# A minibinder at the sheet edge of an S33 aminopeptidase domain

The binder covers an exposed β-strand, with its neighboring loops and helices, on a serine aminopeptidase S33 domain-containing protein from Actinomycetes. One strand of the 90-residue minibinder pairs with this edge, while an arginine-rich helix rests beside it. All structures and outcomes here are computed predictions, and none comes from an experiment.

Target sequence: MSTTPGPTDAPSDRWHEDLLGPDFQSRDLHLGPDPEGEGDAVATVVRHRPPGDDADFSGRPALLWVSGMTDYFFQEHVARHFHEHGYAFYAVDLRKCGRARQDGQRWHYSADLANYFPDLTASLSLITEAGHPSLTPIAHSTGGLVAALWLDRLRRTSPARHNRIGGLILNSPWLDMQYPDWLVRLLRPALKAFGAKLPNLKIPGGNLGTYGASIHSSRHGEWDFDTRMKPLGGHPKYVIWLRAVLAGQAKVHRGEVDVGVPALTLCSTKSYLGQPYSAASDTADTVLDVNQIQRWAPALGQDMTVAALDGARHDVFLSLPHAREEALTTSTRWLDERARGTGDQGVS

Starting binder, the first lead: MSEETEEFIAYIEPDPSGKDNFVLVFKSGDNTIKIPRPLKDKSKADRDFPRFIYRIPSPKSGDRRRRRRRRFLRYFDLFFRLFERFLRRL

In silico complex, binder last:
């Protein structure tokens, strides 16, 4: 009958107060051995549920925040906003990222982006088993690429699970590489031939220092996040992981990805790349080329909305107040319109 | 080859949420791209970016869904660049 043992003394396996305080709880999901041989794979789900009696919580449509790879969930204001607008807000730190990184693991290390998919599927199961009628991911940067690839796979392999997905919101998704096309075409065969022989080889990273400086309270920003889990210059980028990213992006470019749900992409109207911090950093994407985002986001599915937000940063929800409010209201309006549309259950 | 065709359509519509935006819409078959823009640009856009309807060949064989999407994206890119150029003229 019951396969669930009584409560354990391992608090991470149950909902417990999160590092973000009493309005948030988190728990670990255990996903078996790490394919790259780095112990056990763990993902950590975070839930926004303020204390008190919320009898309607399980009836709310759910959102799942999916962070980028050098990142963790800390955006409390986003969770509060959607809670105030009738949504149940969840986040996931994927394996080897943020809360989910175990001792001895290389940050976000993976040879195949599909290795993250079990984390997302387990999160979906956890959330839908709690009673929520639907789940809409809100996915940022590399997390956006991973979420899109996951939904395409889920559409093909588990239509019943995919049917629980209400839509997809993308926050500056990383859908194209900044390197020239000829170099990328040269790098893919070379990485295939030599990547397994040099598993610890690191590429000198992109310049995340300007972005970090623009958002963190110790520099020029207002956000007070843990720089161990989100270092201002980013975590090291391993060649094998970059190969996995390139392979995922190539699927998008070849038209092989279809998320199977309507999607909203949010990004800035302009980029400010390869430059030191200046005031321009606060009103532009300092990490990605917004033209690449706008070019490739429509390739992810059949019903695509692309909203470029004037003055937005790379994480549009960490923008200065005006662009931040535009990101929140655009997302909420889009979600609300879909809720009204999906409530009309016309026959097939 | 067959004379089978489908339409590529580009047009402007009001934002269905009632906000002070208008929406650029690009469609072909089941593919849709929507780009909301500030309403302040609408009167220029109505005059300078009218409804476009263009008949394009429809793939008959192979992976039709993927081929339709790739062709749709090429026309989207062309007409969106035309829209941006029209707005910049003024």
């Amino acid at each position: 009958m019951s396969t669930t043992p009584g409560p354990t003394d391992a608090p991470s396996d149950r909902w417990h107060e999160d590092l973000l305080g009493p309005d948030f709880q988190s728990r670990d999901l255990h996903l078996g051995p790490d394919p790259e041989g780095e112990g056990d794979a763990v993902a950590t789900v975070v839930r926004h549920r303020p204390p008190g009696d919320d009898a309607d919580f399980s009836g709310r449509p759910a959102l799942l925040w999916v962070s980028g790879m050098t990142d963790y969930f800390f955006q409390e204001h986003v969770a509060r906003h959607f809670h105030e607008h009738g949504y149940a807000f969840y986040a996931v730190d994927l394996r080897k990222c943020g809360r989910a990184r175990q001792d001895g693991q290389r940050w976000h290390y993976s040879a195949d982006l599909a290795n993250y998919f079990p984390d997302l599927t387990a999160s979906l199961s956890l959330i839908t088993e709690a009673g929520h009628p639907s789940l809409t991911p809100i996915a940022h940067s590399t997390g956006g690429l991973v979420a899109a690839l996951w939904l395409d796979r889920l559409r093909r392999t588990s239509p019943a699970r995919h049917n629980r997905i209400g839509g997809l919101i993308l926050n500056s998704p990383w859908l194209d590489m900044q390197y020239p096309d000829w170099l990328v075409r040269l790098l893919r065969p070379a990485l295939k031939a030599f990547g397994a022989k040099l598993p610890n080889l690191k590429i000198p990273g992109g310049n995340l220092g300007t972005y970090g400086a623009s958002i963190h309270s110790s520099r020029h920003g207002e956000w007070d996040f843990d720089t161990r889990m989100k270092p201002l210059g980013g975590h090291p980028k391993y060649v094998i992981w970059l190969r996995a990213v390139l392979a995922g992006q190539a699927k998008v470019h070849r038209g092989e990805v279809d998320v199977g749900v309507p999607a909203l992409t949010l990004c800035s109207t302009k980029s400010y790349l390869g430059q030191p911090y200046s005031a321009a950093s606060d009103t532009a994407d300092t990490v990605l080329d917004v033209n690449q985002i706008q070019r490739w986001a429509p390739a992810l599915g059949q019903d695509m909305t692309v909203a470029a937000l004037d003055g937005a940063r790379h994480d549009v929800f960490l923008s200065l107040p005006h662009a931040r409010e535009e990101a929140l209201t655009t997302s909420t309006r889009w979600l609300d319109e879909r809720a009204r549309g999906t409530g009309d259950q016309g026959v097939s | 080859m067959s004379e089978e065709t489908e339409e590529f359509i580009a047009y402007i519509e009001p934002d269905p949420s009632g906000k002070d935006n208008f929406v650029l819409v690009f469609k072909s078959g089941d593919n849709t791209i929507k780009i909301p823009r500030p309403l302040k640009d609408k009167s220029k856009a109505d005059r300078d970016f009218p409804r476009f309807i263009y008949r394009i060949p429809s793939p008959k064989s192979g992976d039709r869904r993927r081929r339709r999407r790739r062709r749709f994206l090429r026309y989207f890119d062309l007409f969106f660049r035309l829209f941006e150029r029209f707005l910049r003229r003024l």

## The helix and the paired strand

What follows from changing the binder's aspartate 15 to glutamine, arginine 69 to alanine and arginine 70 to glutamate? Asp15 lies near the target's Glu337. In the binder's helix, Arg69 hydrogen-bonds to the target backbone at Val257 and Gly301, and Arg70 grazes target Arg254.

Predicted binding is far weaker, with no dependable bound arrangement. The three effects cannot be separated.

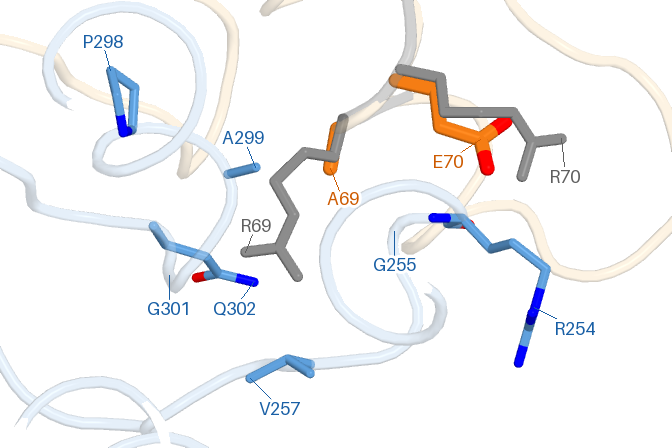
Arginine 69 to alanine and arginine 70 to glutamate, with old side chains gray, new ones orange and target residues, including Arg254 and Gly301, blue. Only one of the repeated predictions is pictured each time, with dashes for its possible hydrogen bonds; a bond that most other predictions lack is treated as absent in the text.

How does isoleucine 35 to phenylalanine fare, at a strand position that only brushes the target's Val306?

It brings a predicted gain, and this design becomes the current lead. Phe35 rests against target Gln294 and Val306, suggesting that the larger ring fills space isoleucine leaves open.

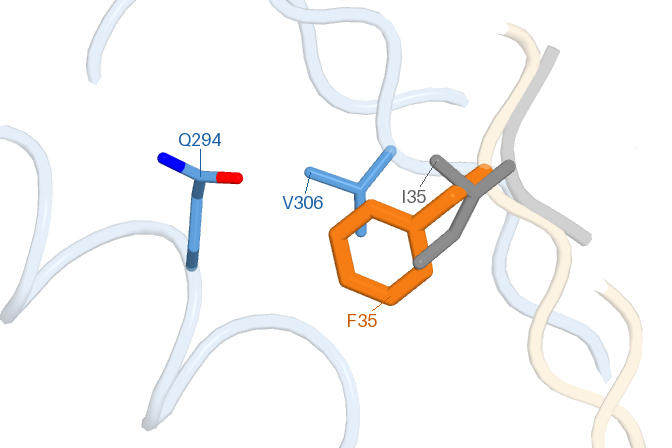
Isoleucine 35 to phenylalanine, beside target Gln294 and Val306.

## The helix arginines

What does arginine 66 to glutamate do? Arg66 forms a salt bridge with the target's Glu256 and a hydrogen bond to its backbone at Arg254.

Predicted binding is sharply reduced, and the binder has no clear placement. Repulsion from Glu256 is a plausible cause.

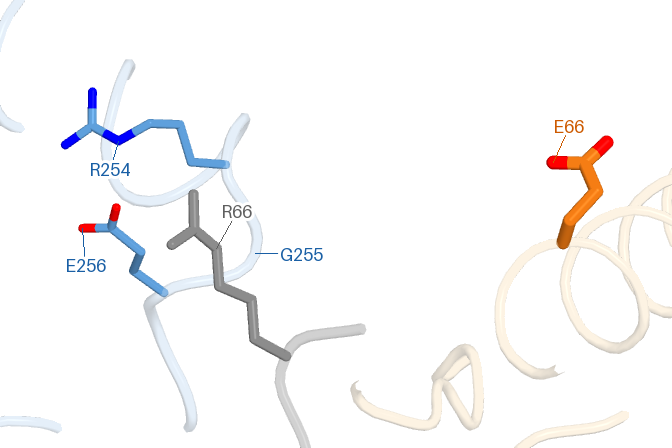
Arginine 66 to glutamate, near target Arg254 and Glu256.

What about arginine 65 to lysine, arginine 66 to methionine and arginine 70 to leucine together? Arg65 and Arg66 pair with the target's Asp258 and Glu256, respectively, and Arg70 bonds to its Arg254 backbone.

The result is a large predicted loss, without a convincing complex. Methionine and leucine cannot replace arginine's polar contacts, which may contribute, but no single change can be blamed.

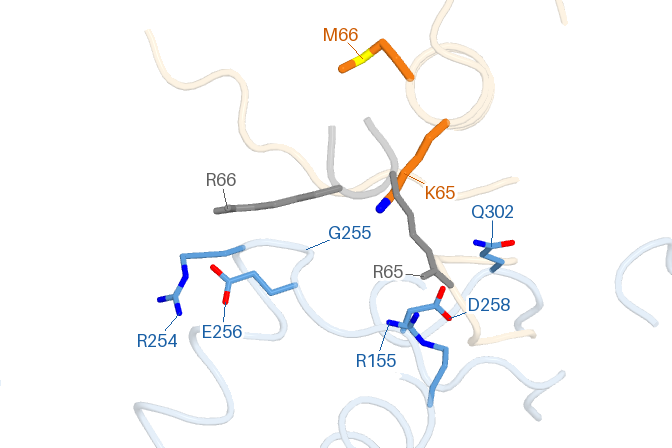
Arginine 65 to lysine and arginine 66 to methionine, near target Glu256 and Asp258.

What happens on changing arginine 69 to tyrosine? In the current lead, Arg69 lies against the target's Ala299 and Gly301 and hydrogen-bonds to their backbone.

This is computed to be highly unfavorable, leaving the docking uncertain. A rigid ring probably cannot reproduce the bonds made by arginine's branched tip.

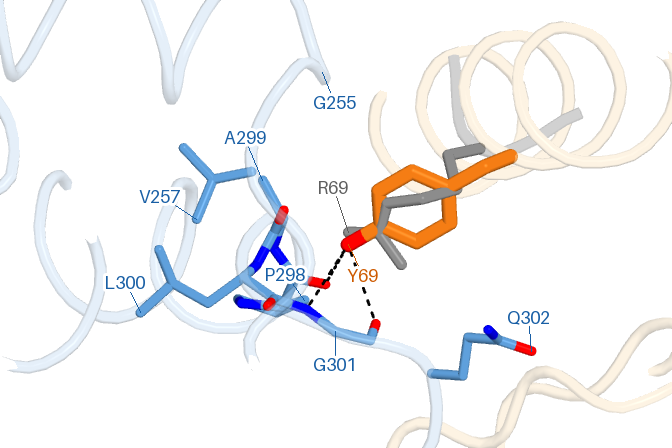
Arginine 69 to tyrosine, near target Ala299 and Gly301.

How does arginine 69 to serine affect binding through those same backbone contacts?

Predicted binding is much weaker than in the current lead, and no reliable arrangement emerges. Serine can donate a hydrogen bond but is probably too short to reach.

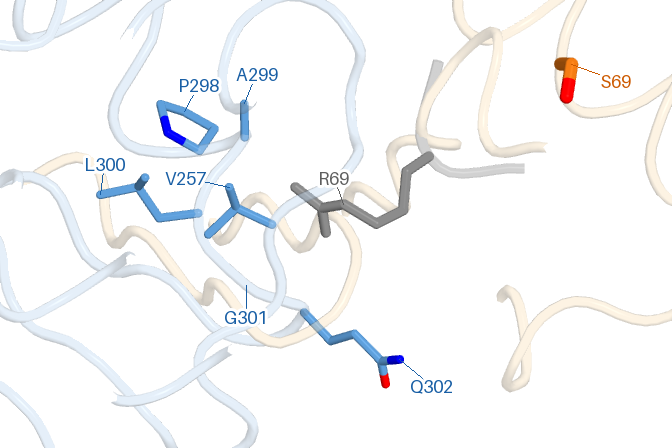
Arginine 69 to serine, near target Ala299 and Gly301.

## The strand and its flanks

What comes of isoleucine 33 to phenylalanine, where the binder's strand leans on the target's Pro298?

The change is predicted to weaken binding greatly, and the new contacts are uncertain. Unlike position 35, this site may lack room for a ring.

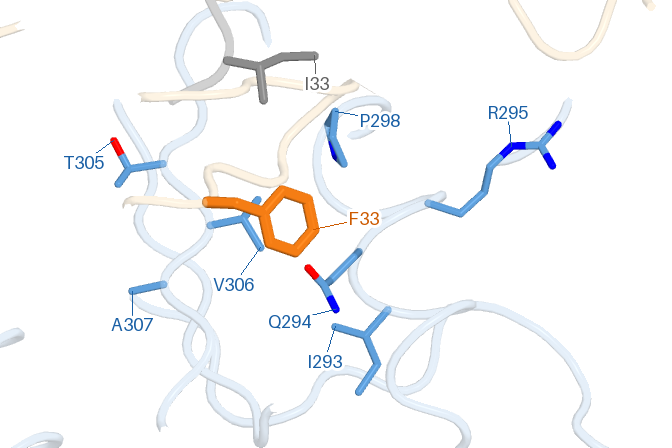
Isoleucine 33 to phenylalanine, near target Pro298 and Val306.

What is the effect of lysine 19 to proline? This binder loop residue forms a salt bridge with target Glu326 but also sits near positively charged target Arg333.

Predicted binding is essentially unchanged, and the current lead stays. Pro19 makes no lasting contact, so losing an attraction and a repulsion together may balance out.

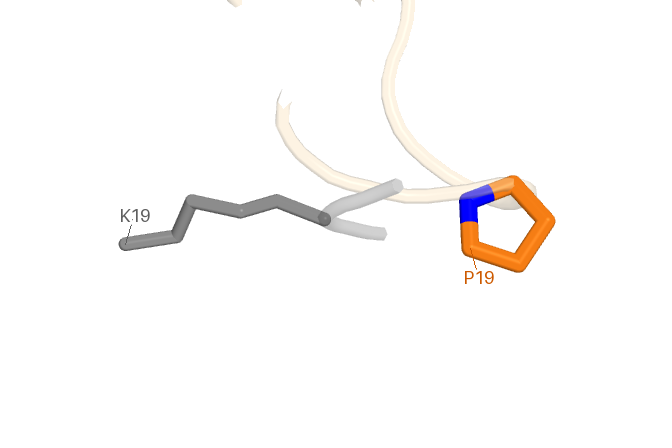
Lysine 19 to proline in the binder.

How does a design combining lysine 34 to leucine, arginine 66 to leucine and arginine 70 to lysine compare? Lys34 pairs its backbone with target Met304 and Val306 and touches target Thr305. Both arginines bond to the target's Arg254 backbone, and Arg66 also pairs with its Glu256.

Predicted binding is greatly reduced, with no settled placement. Leucine can still pair through its backbone, so lost side-chain contacts seem likelier causes, though none is isolated.

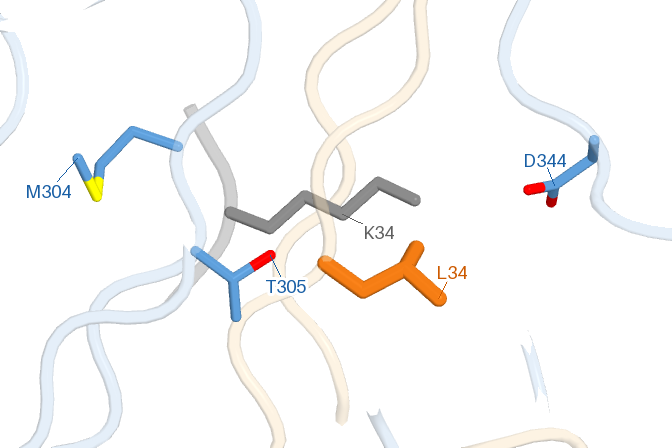
Lysine 34 to leucine, near target Met304 and Thr305.

What does arginine 69 to isoleucine do at the helix's contact with target Ala299 and Gly301?

It produces a large predicted loss and no trustworthy complex. Isoleucine's side chain donates no hydrogen bonds, and nonpolar bulk appears to be a poor substitute.

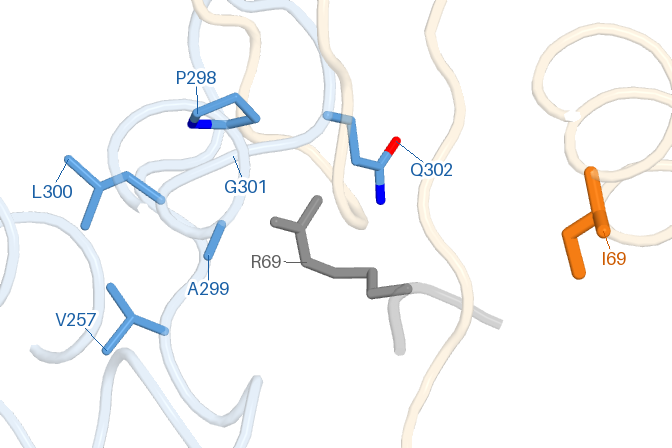
Arginine 69 to isoleucine, near target Ala299 and Gly301.

## Along the sheet edge

What follows from proline 36 to glycine, at a strand position resting on the target's Thr305 and Ala307?

Predicted binding is far weaker. Gly36 gains backbone hydrogen bonds to target Val306 and Ala308 but loses the side-chain packing. That loss and glycine's flexibility may outweigh the new bonds.

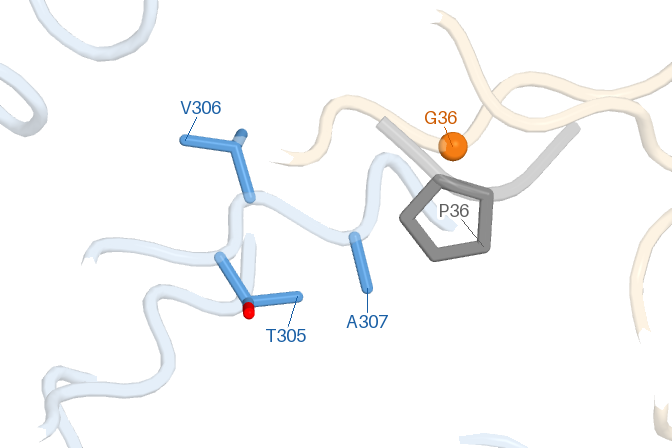
Proline 36 to glycine, beside target Thr305, Val306 and Ala307.

And what follows from proline 36 to isoleucine, replacing the same contact with target Thr305 and Ala307?

Predicted binding is improved, making this design the current lead. Ile36 forms the backbone bonds seen with glycine while keeping the packing. The likely advantage is that it offers both the backbone NH that proline lacks and a branched side chain suited to strands.

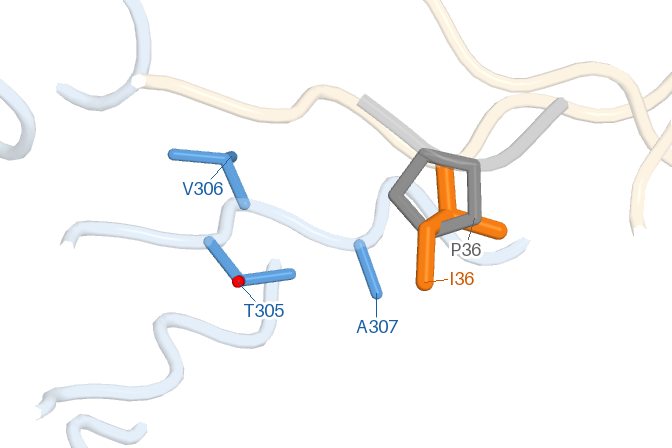
Proline 36 to isoleucine, beside target Thr305, Val306 and Ala307.

## The helix face and the rim

How does arginine 69 to glutamate fare? Arg69 now bonds to the target backbone at Gly255, Val257, Ala299 and Gly301.

The change is computed to be unfavorable. Glu69 gives up those bonds and sits near the target's Asp258, which probably repels it.

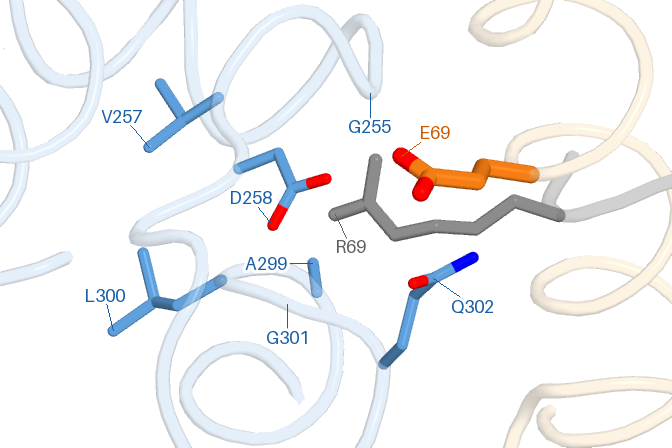
Arginine 69 to glutamate, near target Asp258 and Gly301.

What results from serine 17 to proline, arginine 66 to glutamine and aspartate 77 to isoleucine? Loop residue Ser17 touches target Arg333. In the helix, Arg66 now only skims target Glu256, and Asp77 forms a salt bridge with target Arg295.

Predicted binding is reduced. Pro17 and Gln66 hold no steady contacts, while Ile77 meets target Trp296 and the binder's Phe80 reaches target Gln294 and Arg295. The added packing apparently does not repay what is lost.

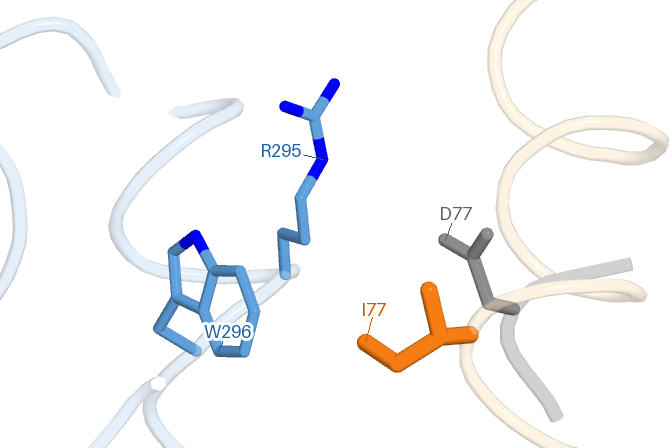
Aspartate 77 to isoleucine, beside target Arg295 and Trp296.

What results from glycine 18 to asparagine, threonine 32 to lysine and leucine 73 to glutamate? Loop residue Gly18 has no regular partner, strand residue Thr32 pairs with the target backbone at Gln302 and Met304, and helix residue Leu73 touches target Ala299.

Together they are predicted to strengthen binding, and all three enter the current lead. Asn18 hydrogen-bonds to target Glu326, Lys32 keeps the pairing and adds contact with target Asp303, and Glu73 only grazes the surface. The binder's Arg69 also shifts toward target Pro298 and Gln302. Any of these could contribute.

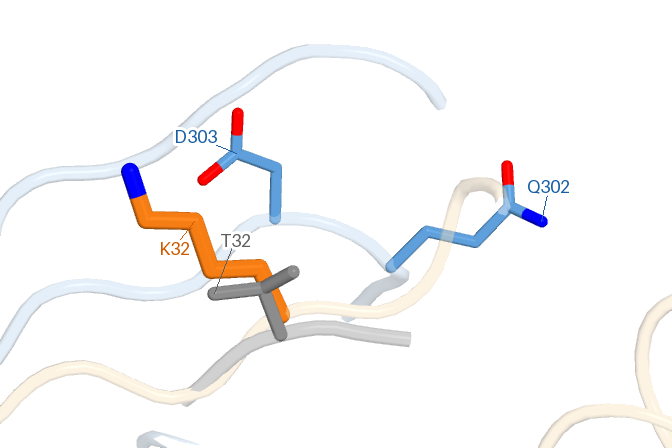
Threonine 32 to lysine, beside target Gln302 and Asp303.

What does proline 38 to serine do, where the binder's strand meets target Thr269 and Asp310?

It causes a large predicted loss. Ser38 makes no persistent contact, and a new salt bridge from the binder's Lys40 to target Asp310 seems unable to replace proline's packing or rigidity.

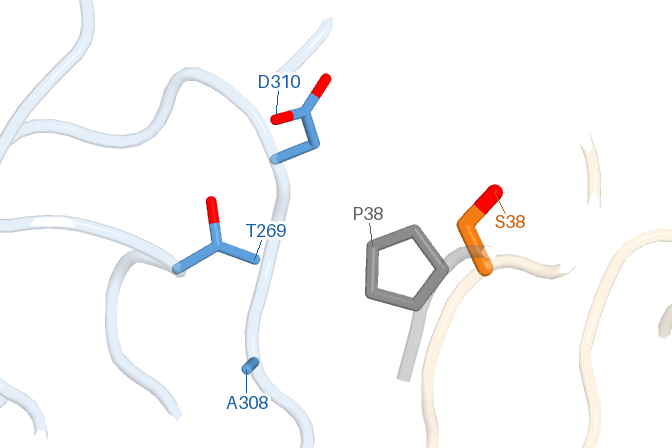
Proline 38 to serine, near target Thr269 and Asp310.

## The whole interface

The best design carries glycine 18 to asparagine, threonine 32 to lysine, isoleucine 35 to phenylalanine, proline 36 to isoleucine and leucine 73 to glutamate. Its predicted binding is far stronger than the starting binder's, and its interface is modelled with confidence.

Its sequence: MSEETEEFIAYIEPDPSNKDNFVLVFKSGDNKIKFIRPLKDKSKADRDFPRFIYRIPSPKSGDRRRRRRRRFERYFDLFFRLFERFLRRL

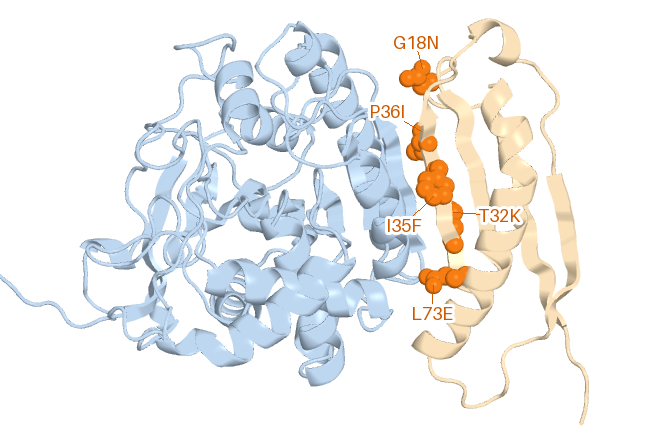
The final complex, with the target pale blue, the binder pale orange and side chains that differ from the start as orange spheres.

The predictions favor a binder strand that pairs with the target backbone from Gln302 to Ala308 and packs closely alongside it. On the binder, that means isoleucine rather than phenylalanine at 33, an aromatic ring at 35, a branched hydrophobic residue with a free backbone NH at 36, and proline at 38. Asn18, Lys32 and Glu73 are supported only as a group.

In the binder's helix, the predictions favor arginine at 69, whose long side chain donates hydrogen bonds to the target backbone. They also favor keeping Arg65, Arg66 and Arg70 beside the target's stretch from Arg254 to Asp258, although 65 and 70 are never changed alone. They argue against negative charge at 66 or 69, short, aromatic or nonpolar replacements at 69, and giving up packing at 36 or 38, even in exchange for new polar contacts.